# Designing a minibinder for a MarR family repressor

The target is the MarR family 2-MHQ and catechol resistance regulon transcriptional repressor from Bacillota.

Target sequence: MQEDNYILIKMHRINSTIDRKTAHIAAQYGLTLGQFGVLEALYHAGDLTVGEVKEKILSTDGTIPVVVRNLVKCDLIRQRKDENDGRRHILSLTDKGREVIAKAYPENAVMIEQEMQVWNEEEKQTLVRLFKKFAR

Starting minibinder: SRAIRDLFARFVDRIVRDPEAFRREGGLAEFDRDLAALVDDPAVRARVSGQLRRILEFHLRYPDAWR

Structure prediction before any mutation:
């Protein structure tokens, strides 16, 4: 069966659709899509280096160094040098940043749940199993 | 509604902060009670509870999804 490229194309289309809706929600909180993505990563994973944010971020509409600089300027994250490697910087949420993402993220989670209603629970469980086979 | 949104956001934040404590405290049952206090119409309550509870359960089931 020749489904390989079709699957890839549809995964890109689903991601693009979700990203547009996430960007709309993020804008209600004064955030770009990339800013939302960085805050989301820190919110769920805790403090991260810039390199780790790049690995974990789900979506961005800008370069990560620029997004980080702007978030620091807005006092939504703070940056400190890594004790073990002074060339690396560790990012953390400020209280203000946590307050913003704690409101924005759940609204985004509701949007995602609504979008995924095209699949029933059995279909969603199958997708999770199949994705795990690919990503390990 | 804003009250339901605020309630849901608080419970999501509790799970994100400490999913083990949330389970230990009976957080899902607490959410169900607090939601019931905000929604009079049983049909609306069942629908909203179903949606929001599924999201909370996701965070308990897949705490490492972003890692």
């Amino acid at each position: 069966m020749q489904e390989d490229n079709y699957i890839l194309i549809k995964m890109h289309r689903i991601n693009s659709t979700i990203d547009r809706k996430t960007a709309h929600i993020a804008a209600q909180y004064g955030l770009t899509l990339g800013q939302f993505g960085v805050l989301e990563a820190l919110y769920h994973a805790g403090d991260l280096t810039v390199g780790e944010v790049k690995e974990k971020i789900l979506s961005t509409d800008g370069t990560i160094p620029v997004v980080v600089r702007n978030l620091v300027k807005c006092d939504l994250i703070r940056q400190r040098k890594d004790e073990n490697d002074g060339r690396r910087h560790i990012l953390s949420l400020t209280d203000k940043g946590r307050e913003v993402i704690a409101k924005a993220y759940p609204e985004n989670a509701v949007m995602i749940e609504q979008e995924m209603q095209v699949w029933n629970e059995e279909e969603k469980q199958t997708l999770v199993r199949l994705f795990k086979k690919f990503a390990r | 509604s804003r009250a339901i949104r605020d309630l849901f956001a608080r419970f999501v934040d509790r799970i994100v902060r400490d999913p083990e404590a949330f389970r230990r405290e009976g957080g899902l049952a607490e959410f169900d009670r607090d939601l019931a206090a905000l929604v009079d119409d049983p049909a609306v309550r069942a629908r909203v509870s179903g949606q929001l509870r599924r999201i909370l359960e996701f965070h308990l089931r897949y705490p490492d999804a972003w890692r």

All structures and binding effects described here are computed predictions, and none has been measured.

## 1. What does reversing the charge at position 20 do?

E20R is expected to leave affinity about where it is. On the binder's second helix, neither glutamate nor arginine makes a lasting contact with the target, which probably explains why the charge matters so little. The starting design remains the current lead.

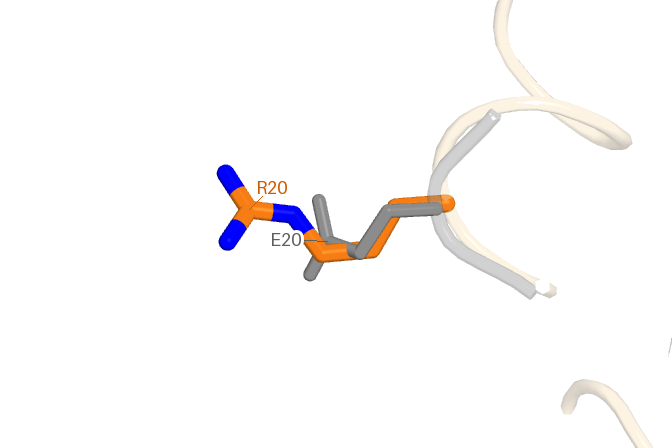
E20R has no target residue near enough to draw; in the close-ups, the old side chain is gray, the new one orange and target residues blue. Only one of the repeated predictions is pictured each time, with dashes for its possible hydrogen bonds; the text counts only contacts that most of the models share.

## 2. How does serine compare with aspartate at position 34?

The D34S variant is expected to bind about as well as the current lead. This third-helix position has no persistent target contact with either residue, so removing the negative charge costs no visible interaction. The mutation is not kept.

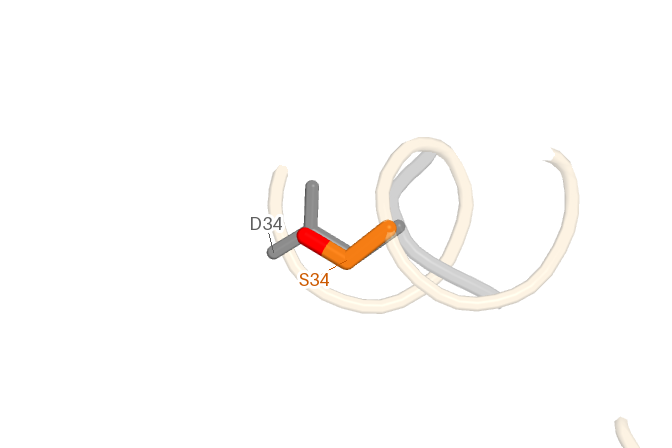
D34S, with no target residue close enough to show.

## 3. Can histidine stand in for Q51?

With Q51H, expected affinity hardly moves. Q51, on the binder's fourth helix, hydrogen-bonds to the target's E113 and rests against it, and histidine does the same. Binder A9 loses touch with target P106, at no evident cost. Q51 stays for now.

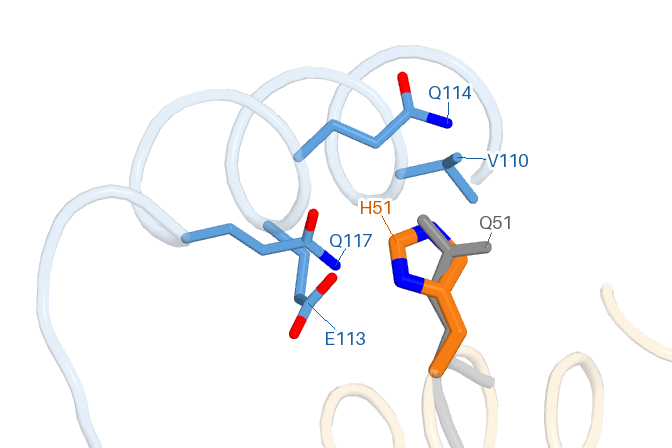
Q51H beside target V110, E113, Q114 and Q117.

## 4. What if lysine replaces R5?

R5K is expected to be neither a stronger nor a weaker binder. The first-helix arginine only grazes the target's E107, whereas lysine forms a salt bridge with it. Such charge pairs often gain little when exposed to water, which may be the case here. The current lead is unchanged.

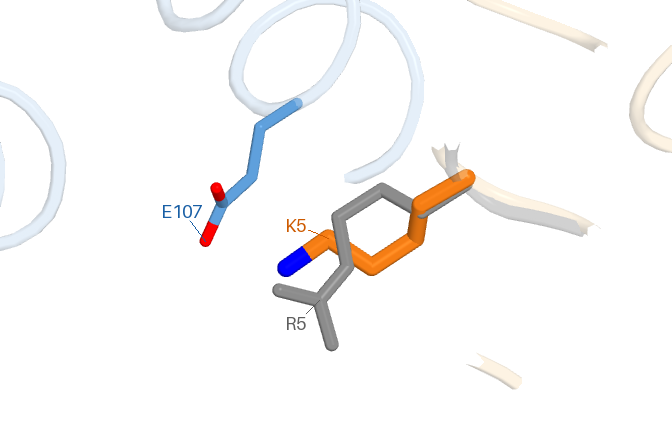
R5K next to target E107.

## 5. Does ring size matter at position 66?

W66F is expected to make little difference to affinity. The tryptophan, in the loop at the binder's end, lies against target E40, H44 and Y105. The smaller phenylalanine keeps only H44, suggesting that the rest of that packing contributes little. W66 is retained.

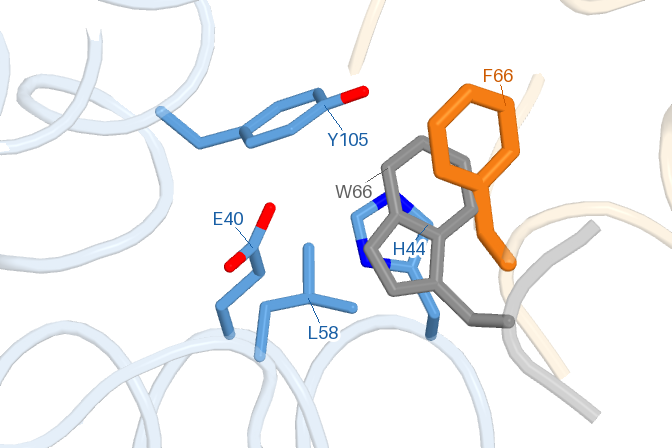
W66F with target E40, H44, L58 and Y105.

## 6. How does tryptophan fare at position 9?

A9W is expected to reduce affinity sharply. Alanine's methyl group, on the first helix, nestles against the target's P106, while the tryptophan variant cannot be placed reliably on the target. The likely reason is that the surfaces approach too closely for a bulky double ring. A9 stays.

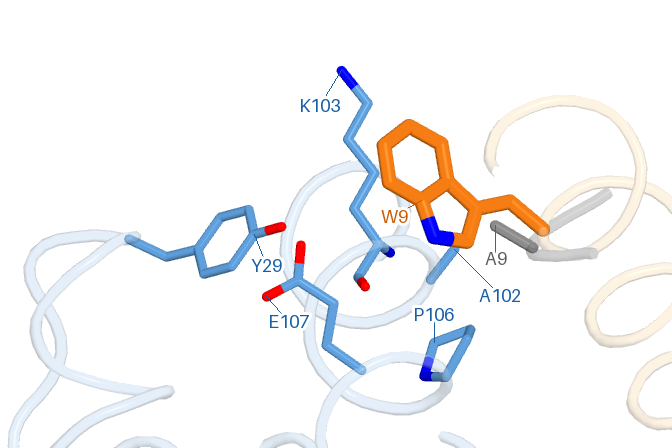
A9W among target Y29, A102, K103, P106 and E107.

## 7. What happens when V16 becomes tyrosine?

The V16Y variant is expected to be a much weaker binder and is set aside. Valine, further along the first helix, sits against the target's Y43. Tyrosine leaves no trustworthy model of the complex, perhaps because its long, polar-tipped side chain overfills a space suited to a compact hydrophobic one.

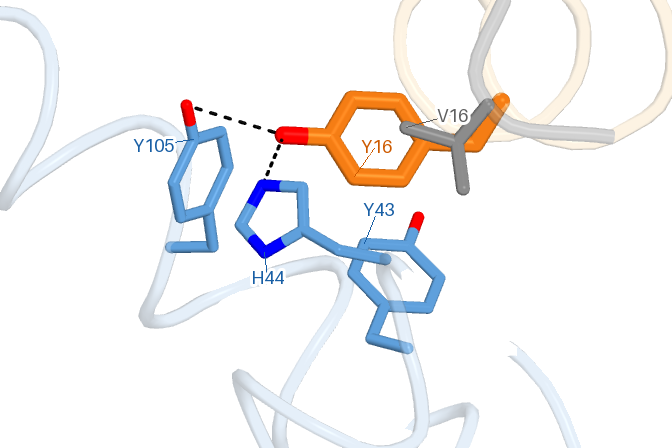
V16Y near target Y43, H44 and Y105.

## 8. What does a negative charge do at position 54?

R54E is expected to reduce affinity. The fourth-helix arginine forms a salt bridge with the target's E113, and glutamate instead puts a negative charge beside that acid. Trading attraction for repulsion plausibly accounts for the loss, and the current lead keeps R54.

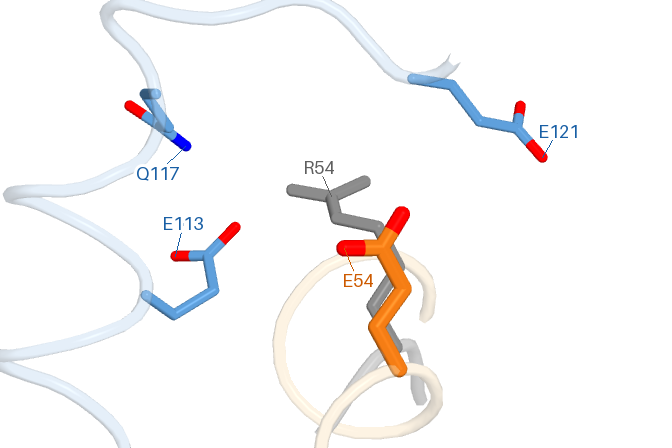
R54E alongside target E113, Q117 and E121.

## 9. Can isoleucine take the place of H59?

H59I is expected to be a weaker binder, so H59 stays. This fourth-helix histidine both leans on the target's Y105 and hydrogen-bonds to it. Isoleucine still touches Y105 but has no polar group for the bond, and binder W66 loses its own contact with that tyrosine. The missing bond, the different shape or both could be responsible.

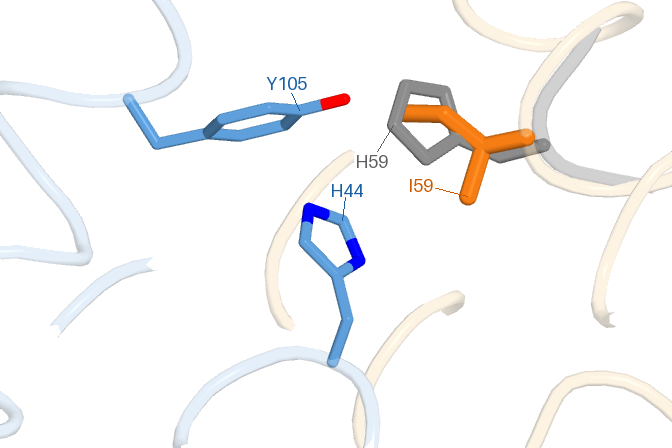
H59I with target H44 and Y105.

## 10. How does arginine behave at position 55?

A large drop in affinity is expected from I55R, which is discarded. From the fourth helix, isoleucine covers target A109, V110 and E113. Arginine could in principle pair with E113, yet no dependable binding arrangement emerges. A long, charged side chain probably fits poorly against the nonpolar A109 and V110.

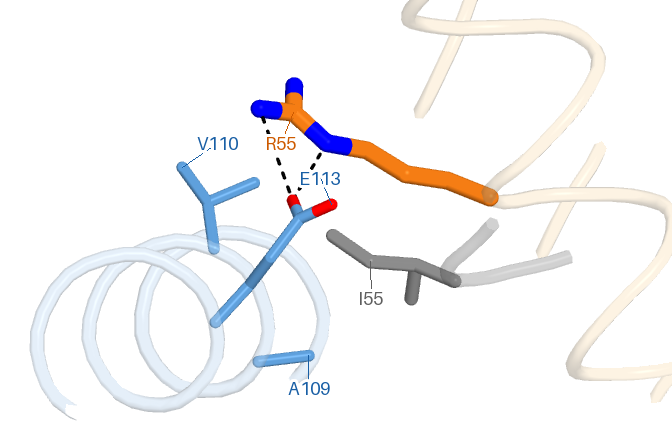
I55R facing target A109, V110 and E113.

## 11. What about glutamate at position 51?

Q51E is expected to enhance affinity, and this variant becomes the current lead. Glutamine's hydrogen bond and packing with target E113 disappear, and glutamate settles against target V110 instead.

Other contacts shift too. Binder A9 moves from target P106 to K103, binder R54 now packs against E113, and binder I55 lets go of V110 and E113. The gain may come from this slight reseating, though the contacts do not single out a cause.

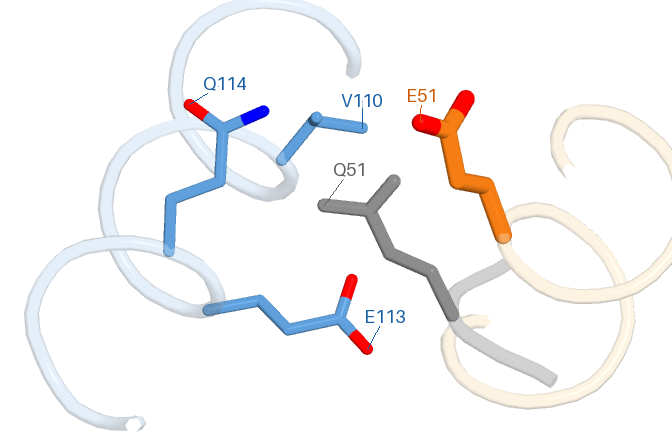
Q51E near target V110, E113 and Q114.

## 12. How does methionine compare with F8?

Adding F8M to the current lead gives what is expected to be a stronger binder. In this background, both phenylalanine and methionine reach from the first helix to the target's P106, so the contacts do not explain the gain. A flexible hydrophobic chain may simply fit the proline better than a rigid ring. The current lead is now F8M/Q51E.

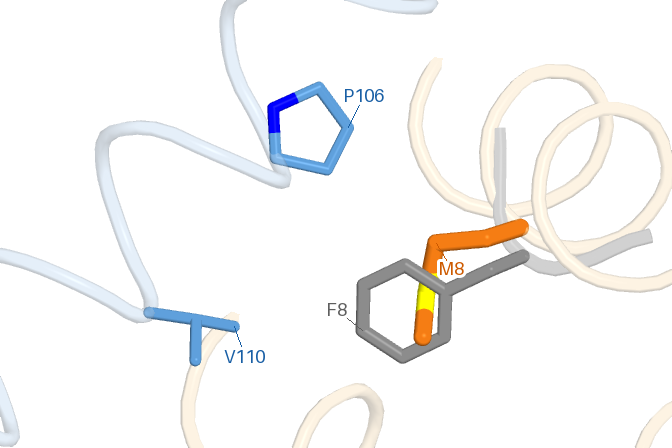
F8M beside target P106 and V110.

## 13. What does glutamine do at position 59?

H59Q is expected to reduce affinity greatly and is not carried forward. Glutamine preserves both the hydrogen bond and the packing with target Y105. Elsewhere, however, binder V16 loses the contacts it has in the current lead with target H44 and Y105, and binder I55 replaces E51 against target V110.

A hydrogen bond alone is evidently not enough. Taken with H59I, this suggests that histidine's flat ring helps position the surrounding interface.

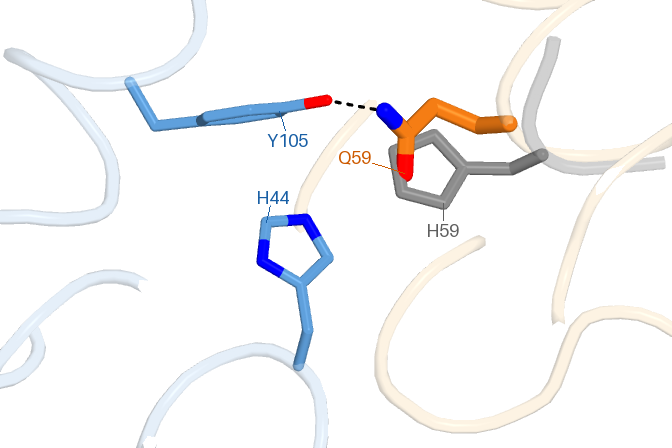
H59Q next to target H44 and Y105.

## 14. Can methionine substitute for D13?

D13M is expected to be a far weaker binder than the current lead. The first-helix aspartate hydrogen-bonds to target Y43 and forms a salt bridge with target R98. Methionine can reproduce neither interaction, and the variant's position on the target becomes uncertain. D13 looks like a polar anchor, and it is kept.

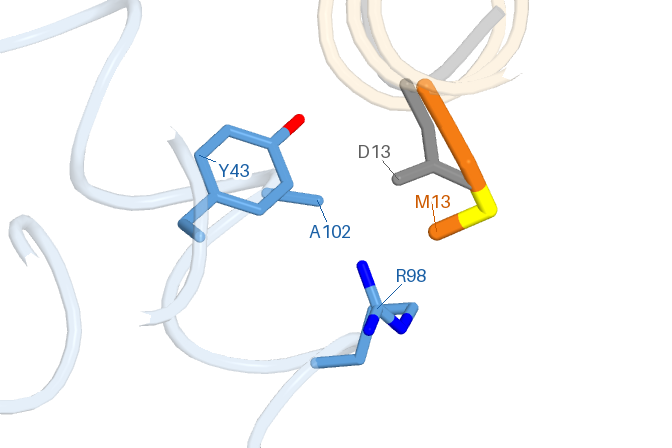
D13M with target Y43, R98 and A102.

## 15. What follows from phenylalanine at position 51?

E51F is expected to leave affinity essentially unchanged, so E51 stays. Where glutamate touches only target V110, phenylalanine spreads over P106, A109, V110 and E113. Meanwhile, binder I55 loses target P106 and A109, and binder V16 loses target H44. The ring seems to take over surface that a neighbor already covered, so its gains may be canceled by those losses.

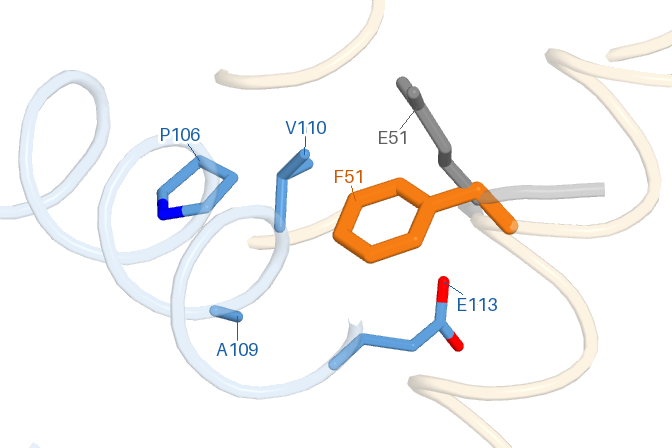
E51F among target P106, A109, V110 and E113.

## 16. How does methionine fare at position 59?

With H59M, a much weaker binder is expected, and the current lead stands. Histidine's packing and hydrogen bond with target Y105 give way to a complex that cannot be modeled with confidence. Like isoleucine and glutamine, methionine lacks the compact, polar ring that this site appears to prefer.

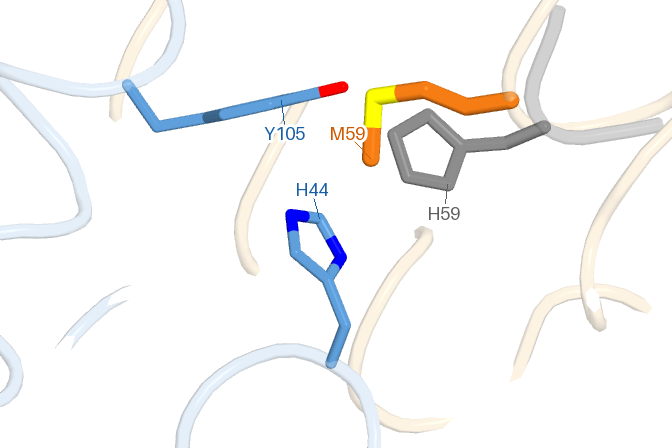
H59M near target H44 and Y105.

## The resulting design

The best design overall is F8M/Q51E. It is expected to be a much stronger binder than the starting design, and its interface is predicted with confidence.

Final sequence: SRAIRDLMARFVDRIVRDPEAFRREGGLAEFDRDLAALVDDPAVRARVSGELRRILEFHLRYPDAWR

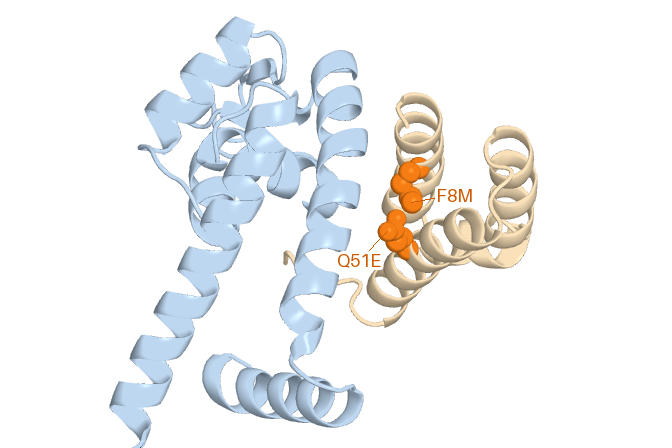
The whole final complex, with the target in pale blue, the binder in pale orange and the side chains that differ from the start as orange spheres.

## What does this target want from a binder?

The predictions favor an interface carried by the binder's first and fourth helices, gathered around the target's Y43, Y105 and P106 and extending to E113.

On the first helix, they favor methionine over phenylalanine at position 8, a small residue at 9, a compact hydrophobic one at 16, and aspartate at 13 to engage target Y43 and R98. Binder V12 also lies against target Y105 and P106, but was never varied.

On the fourth helix, they favor a positive charge at 54 opposite target E113, a hydrophobic side chain at 55, and histidine at 59 against target Y105. Position 51 is more permissive: glutamate and phenylalanine, which both touch target V110, perform alike, and glutamate is preferred to the original glutamine. The mutations tried at binder positions 5, 20, 34 and 66 make little predicted difference.

The changes to avoid, according to these predictions, are large aromatics at 9 or 16, loss of the acid at 13, an acid at 54, arginine at 55, and isoleucine, glutamine or methionine at 59. Extra contacts are no guarantee of a predicted gain, so each mutation is best judged together with what happens to its neighbors.